Researcher: The target is Glycopeptide, from Agaricomycetes.

Target sequence: MILHFSIACYRNRPVYERYRDRSVSAEAVASFSTVKFAMHFALASVLFAAANAESHTVHFTNLCPQGGTPTLVQAGNILSTGEDFTSNGPLTSFIAYLQLGGCGLNGEGCTLVEGDLTNEGNSAADISLVPPHVFSVTSGFGYFNGCDGTGEDCTSADCPGAFTDATNGAIVSCTAPNVDLAITFCD

Starting binder sequence: NLEEMKKKFDEFIEFLLKGPKEKLEKIPNGPFKLLFRKESGFRLETPEFEEIAKEAYKKFKEKVAQ

Structure prediction before any mutation:
Amino acid sequence: MILHFSIACYRNRPVYERYRDRSVSAEAVASFSTVKFAMHFALASVLFAAANAESHTVHFTNLCPQGGTPTLVQAGNILSTGEDFTSNGPLTSFIAYLQLGGCGLNGEGCTLVEGDLTNEGNSAADISLVPPHVFSVTSGFGYFNGCDGTGEDCTSADCPGAFTDATNGAIVSCTAPNVDLAITFCD
Amino acid sequence: NLEEMKKKFDEFIEFLLKGPKEKLEKIPNGPFKLLFRKESGFRLETPEFEEIAKEAYKKFKEKVAQ
Repeated sequence: MILHFSIACYRNRPVYERYRDRSVSAEAVASFSTVKFAMHFALASVLFAAANAESHTVHFTNLCPQGGTPTLVQAGNILSTGEDFTSNGPLTSFIAYLQLGGCGLNGEGCTLVEGDLTNEGNSAADISLVPPHVFSVTSGFGYFNGCDGTGEDCTSADCPGAFTDATNGAIVSCTAPNVDLAITFCD
Repeated sequence: NLEEMKKKFDEFIEFLLKGPKEKLEKIPNGPFKLLFRKESGFRLETPEFEEIAKEAYKKFKEKVAQ
């Protein structure tokens, strides 16, 4: 069996079609993990939903040259200080910020990312500068594992997508089950 | 204070109901909660928030459907 696409077109059917027909073994599926990531991901999501195992992951990328500690908080509890956090179930009413020494536990004094990740309705996230929050670092977020490429990216202190009072800004929603959220600082 | 939070949710629902019904029918639970937090100032230090918010959202959707 020929595995790479350089031989895909020497017959009427591409090698991808022949390989797929022959490679229904679990080992062959695993060997295509990089190229077939989106396909395997979609299949796993369907099977995972059938197994009734809701999960959501928050991932941080800190690009600030001054460092700082990404901080994820829910109901007054710190859930992460920069490591990936995976909820086994909904991750509701959480916040995130970059701690540089000036943030309160609830993000007071800092740019706030706030969100709600759930299979029951819409996941949602936003960036808030509504008092007691004030601009501290540029922040952004993007959905992945669903709604990929959807998010908000504030590249300056003056960001139209960030809330500066309760009547402006943008809430970014996602209806994909088991969606994940990437949060980026100083992007 | 739980009673104050319930009162704030009722006030928020009445504020939203002043808007056009077409837009109100499209507000999902997540955005509803996020907007409430911005209007009311309630944050993560209120651990009963999720249950009260669930009841408030149900009430909101029922009123929009009338």

Modeller: All structures and outcomes here are computed predictions, and none has been checked by experiment.

Researcher: What does E39K do in the binder's third helix?

Modeller: The starting binder has no reliable placement on the target, so E39 has no assignable contacts. The predicted effect is negative. The variant also lacks a dependable pose, leaving the reason unclear.

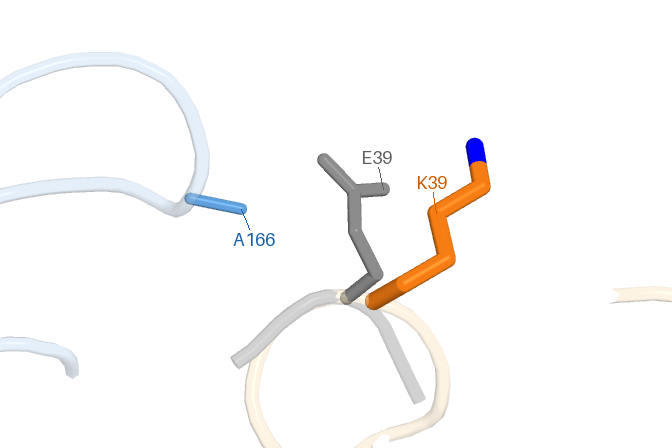
E39K near target A166, with the old side chain gray, the new one orange and target residues blue. Throughout, dashed lines are the polar contacts of just the one model drawn; the discussion ignores those that don't recur across predictions.

Researcher: And R43Q, in a binder loop?

Modeller: R43 likewise has no known partner. The mutation is predicted to be tolerated, with no real gain or loss. Placement remains uncertain, and the parent sequence stays as it is.

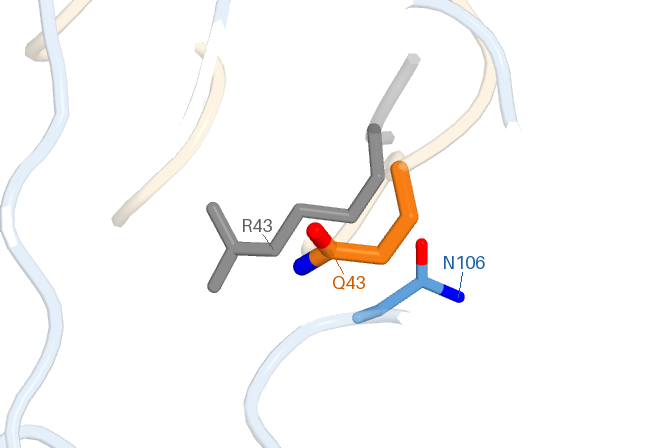
R43Q near target N106, with the two binders superimposed.

Researcher: What about G30S, in the third helix?

Modeller: G30 has no contacts that can be trusted. The mutation is computed to be favorable and enters the parent sequence. The binder now takes a defined position, with S30 lying against target D116 and hydrogen bonding to it and to the backbone of target N122. A small hydroxyl group plausibly supplies an anchor that glycine cannot.

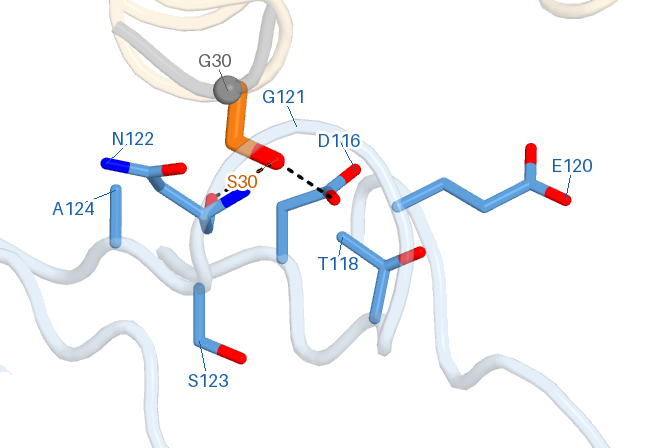
G30S near target D116, N122 and A124, with the two binders superimposed.

Researcher: How does L16F+L24D+S30A+E45P fare?

Modeller: Binder L16 and L24, in the first two helices, have no consistent target contact. S30 makes the bonds just described, and loop residue E45 shares a backbone hydrogen bond with target A75. The modelled interface deteriorates sharply, and the defined pose disappears. Alanine lacks the hydroxyl and proline cannot donate a backbone hydrogen bond, but no single mutation can be blamed.

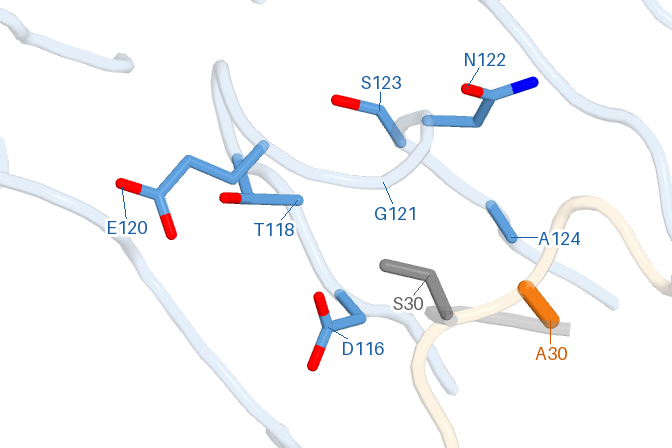
S30A near target D116, N122 and A124, with the two binders superimposed.

Researcher: What if only position 45 changes, with E45S?

Modeller: Binder E45 meets target A75 backbone to backbone. The change is computed to be unfavorable, and the placement becomes unreliable. Serine could make the same bond, so that contact does not explain the result.

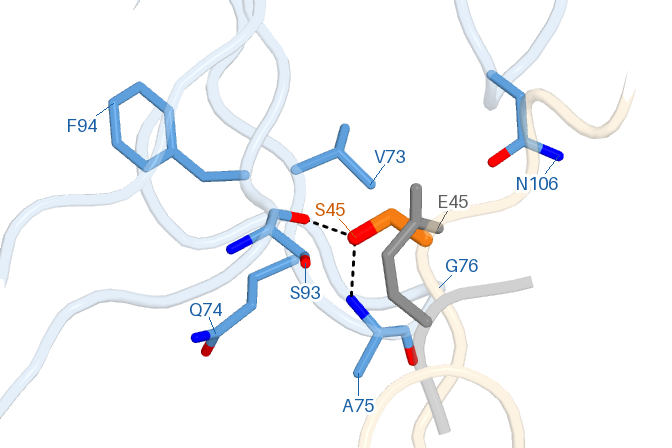
E45S near target A75, G76, S93 and N106.

Researcher: And L34E, in the third helix?

Modeller: Binder L34 rests against target A124, A125 and I171. The mutation is predicted to be severely damaging, with no credible pose remaining. It probably forces a charge onto a nonpolar patch bordered by the target's acidic E114, D116 and D126.

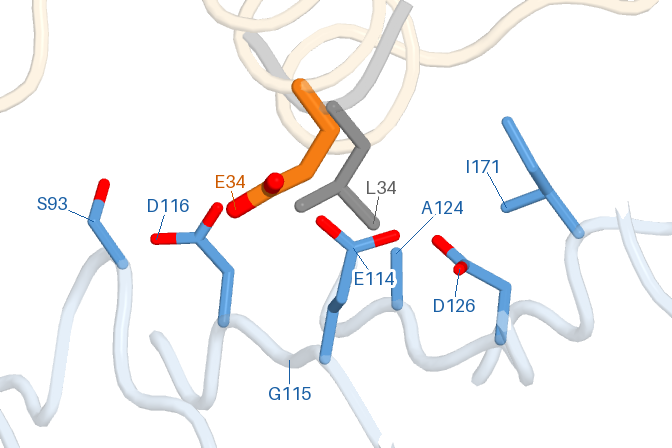
L34E near target E114, D116, A124, D126 and I171.

Researcher: What happens with F12L+L24V+P31Y+E39Q?

Modeller: Binder F12 and L24 have no lasting target partners, while P31 touches target A124 and E39 touches target A166. The predicted effect is strongly negative, and the binder loses its defined placement. Altered contacts or disturbed packing within the binder could be responsible, but this variant cannot separate them.

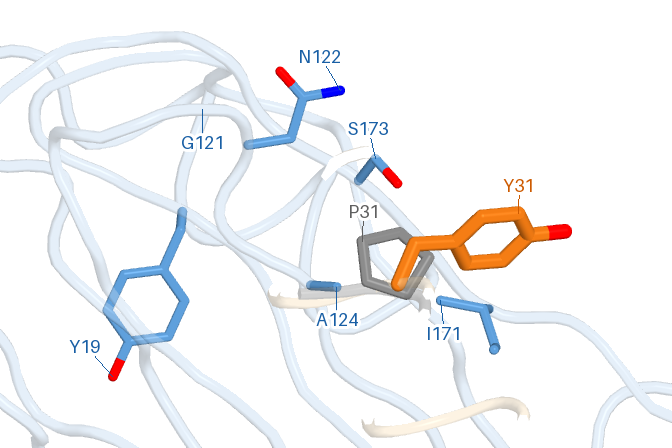
P31Y near target N122, A124, I171 and S173.

Researcher: What about E50K, in the fourth helix?

Modeller: Binder E50 hydrogen bonds to target S93 and lies near the similarly charged target D116. The reversal is computed to be highly unfavorable, and no reliable pose survives. Glutamate's hydrogen bond may matter more than any relief of charge repulsion.

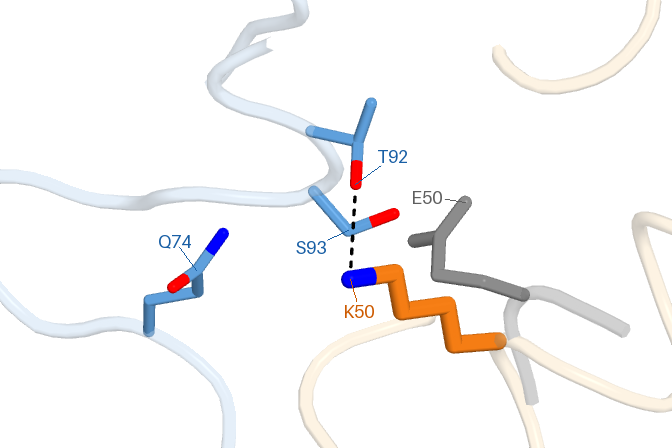
E50K near target Q74, T92 and S93.

Researcher: How does P31E do?

Modeller: Binder P31 sits against target A124. The modelled interface improves greatly, and P31E joins the parent sequence. E31 lies along target I171 and hydrogen bonds to target S173, suggesting that both its carbon chain and its polar tip are useful. The binder shifts, so that its L34 reaches target E114 and its E45 hydrogen bonds to target N106, although S30 loses its bond to target D116.

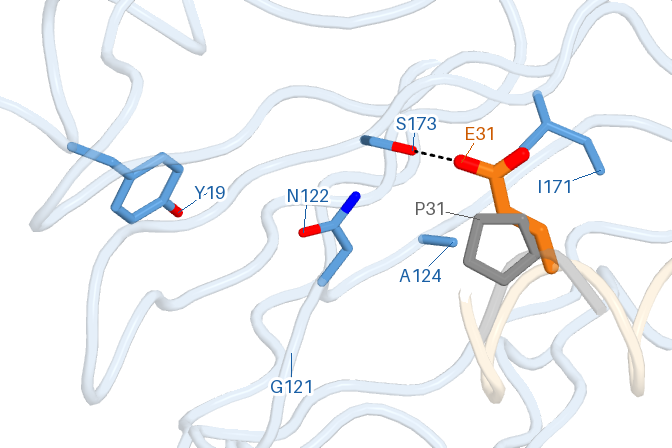
P31E near target A124, I171 and S173.

Researcher: And L34A?

Modeller: Binder L34 now covers target E114, G115, A124 and I171. Here the predicted effect is very negative, and the pose becomes uncertain. Alanine is nonpolar but probably too small to fill that space.

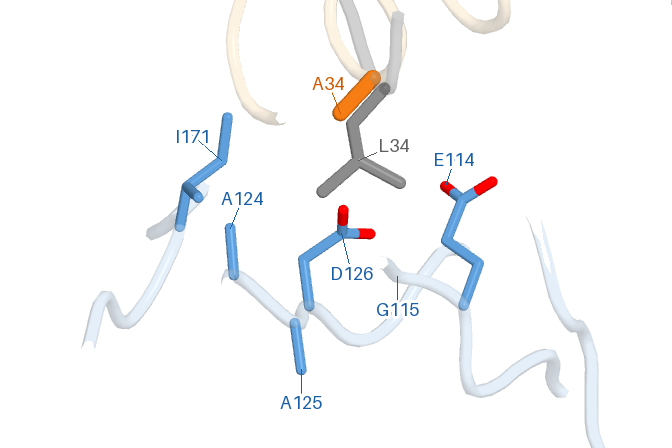
L34A near target E114, G115, A124 and I171.

Researcher: What does P28S do in the loop before the third helix?

Modeller: Binder P28 touches target N122. The mutation is predicted to be advantageous and is carried forward. Serine keeps that contact, while binder S30 regains its bond to target D116 and L34 reaches target A125. A more flexible loop may let the helix settle better.

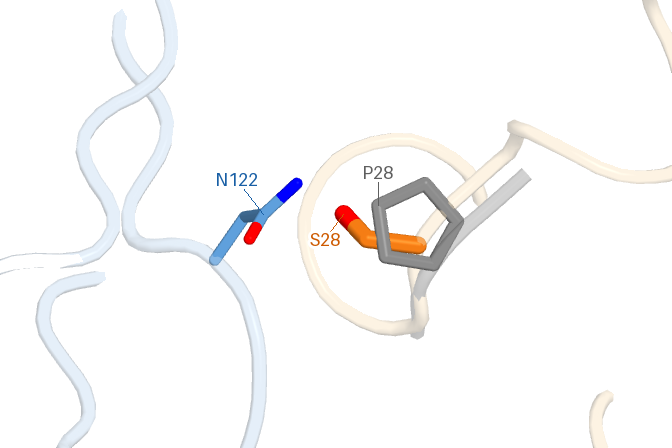
P28S beside target N122.

Researcher: What does E45S do in this parent sequence?

Modeller: Binder E45 now hydrogen bonds to target N106. The modelled interface deteriorates. S45 instead bonds to the backbone of target A75 and touches target A75 and S93. Binder F15, L35 and R37 gain contacts with target T167, F163 and S93 respectively, but R37 loses its salt bridge to target E114. The new contacts apparently do not make up for the polar ones lost.

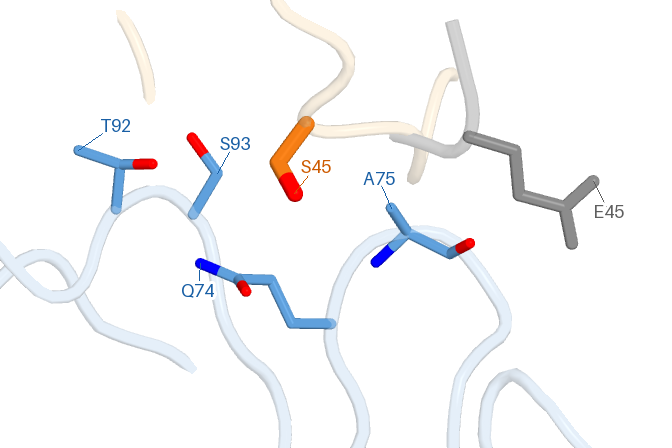
E45S near target A75, T92 and S93, with the two binders superimposed.

Researcher: And E50V?

Modeller: Binder E50 leans on target T92 and hydrogen bonds to target S93, still close to target D116. Valine is predicted to be very damaging. It holds no consistent target contact, and the binder shifts, losing the contact of L34 with target A125 and the bond from E45 to target N106. Together with the lysine result, this suggests that the position needs a side chain that can reach out and accept a hydrogen bond.

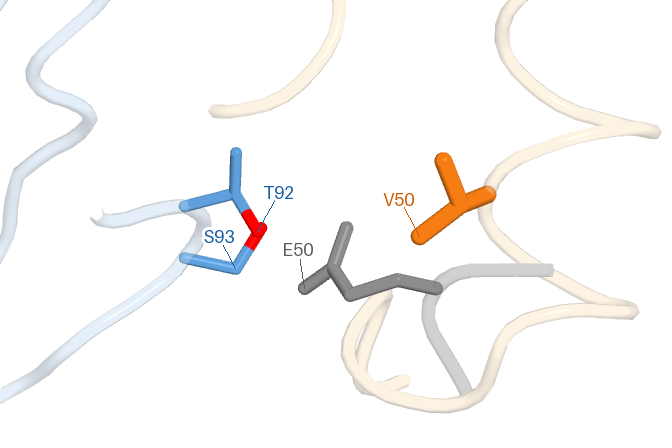
E50V near target T92 and S93.

Researcher: What about L34H?

Modeller: Binder L34 spans target E114, G115, A124, A125 and I171. The change is computed to be strongly unfavorable. Histidine keeps most of those neighbors and adds a hydrogen bond to target D126, but no longer touches target I171. With glutamate and alanine also faring badly, the site seems to need both bulk and nonpolar character.

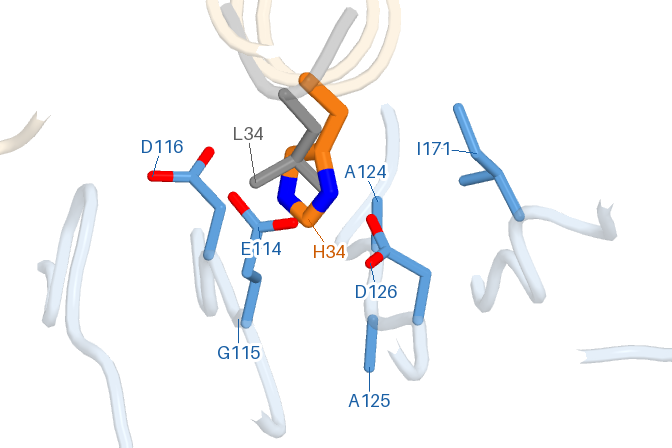
L34H near target E114, A124, A125, D126 and I171.

Researcher: How does P20D+F42M+L44I+A65K fare?

Modeller: Binder loop residues P20 and F42, and A65 in the fourth helix, make no consistent target contact. Loop residue L44 only grazes target A75, G76 and S93. The predicted effect is positive, and all four mutations enter the parent sequence. I44 forms a backbone hydrogen bond with target G76, while the others still lack regular partners. The loop may be better seated, though the gain cannot be assigned to one mutation.

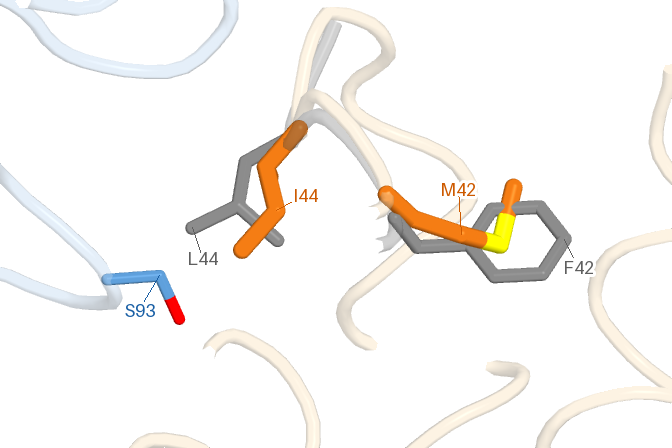
L44I and F42M, shown with target S93.

Researcher: And R37N, in the third helix?

Modeller: Binder R37 forms a salt bridge with target E114 and hydrogen bonds to the backbone of target N106. The mutation is predicted to be damaging. Asparagine only brushes target E114, probably because it lacks arginine's reach and charge. Binder R43 also loses its salt bridge to target E108, and E50 stops leaning on target T92.

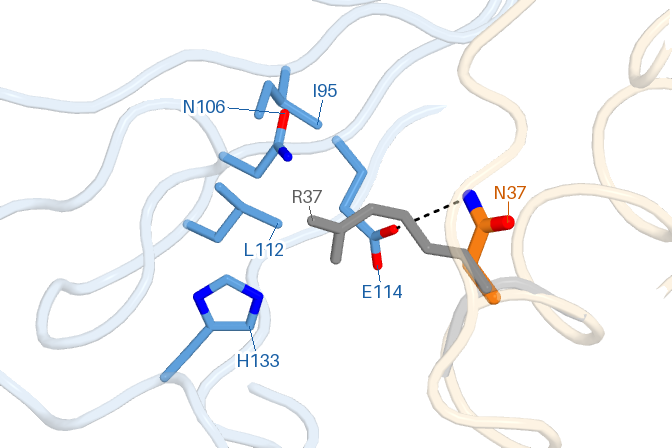
R37N near target N106, L112, E114 and H133.

Researcher: What does E31V do?

Modeller: Binder E31 lies along target I171 and hydrogen bonds to target S173. Valine is computed to be unfavorable. It still touches target I171 but cannot make the hydrogen bond, and binder E39 loses contact with target A166. As with the original proline, nonpolar contact alone seems less useful here.

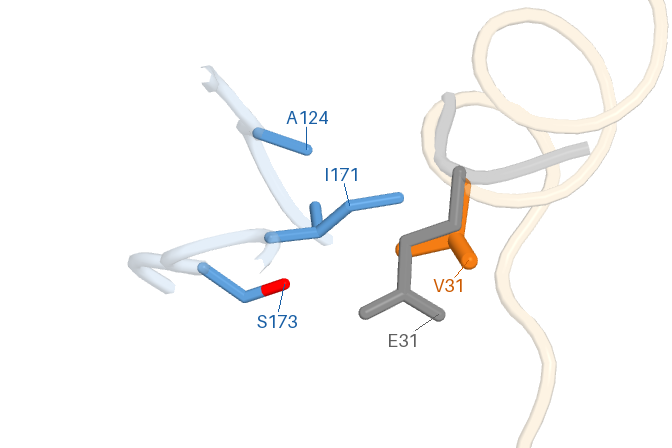
E31V near target A124, I171 and S173.

Researcher: Which design comes out best overall?

Modeller: It carries P20D+P28S+G30S+P31E+F42M+L44I+A65K. It is predicted to be far better than the start, with a confidently modelled interface.

Its sequence is: NLEEMKKKFDEFIEFLLKGDKEKLEKISNSEFKLLFRKESGMRIETPEFEEIAKEAYKKFKEKVKQ

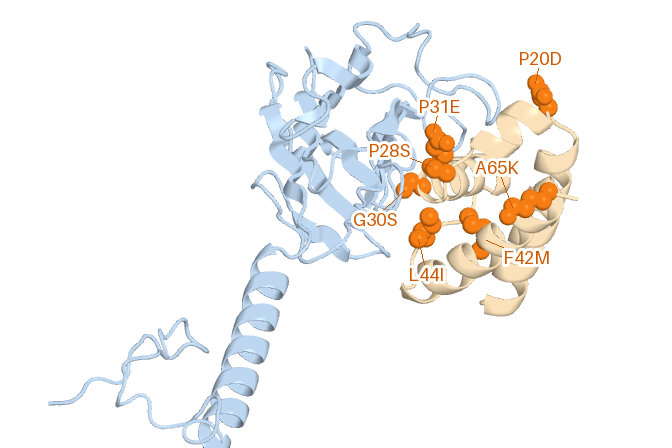
The final complex, with the target pale blue, the binder pale orange and side chains that differ from the start as orange spheres.

Researcher: What does this target want from a binder?

Modeller: The predictions favor a helix laid across the target's strands, with a nonpolar center and polar anchors around it. Binder L34 fills the patch around target G115, A124, A125 and I171, with L35 alongside. Position 30 favors a small hydrogen bond donor for target D116 and N122, helped by serine rather than proline at 28. Position 31 favors glutamate, which reaches target I171 and S173.

Long, positive side chains complement the target's acidic residues. Binder R37 pairs with target E114, K33 with target D116, K38 with target E114 and D126, and R43 with target E108, though only R37 is supported by a mutation in the defined pose. Beyond that helix, the predictions favor glutamate at binder position 45 for target N106 and at 50 for target T92 and S93, with the backbone of I44 meeting target G76.

They argue against a small, polar or charged residue at binder position 34, against shortening the side chains at 31, 37 or 45, and against giving up the hydrogen bonds of E50 merely to remove a nearby like charge.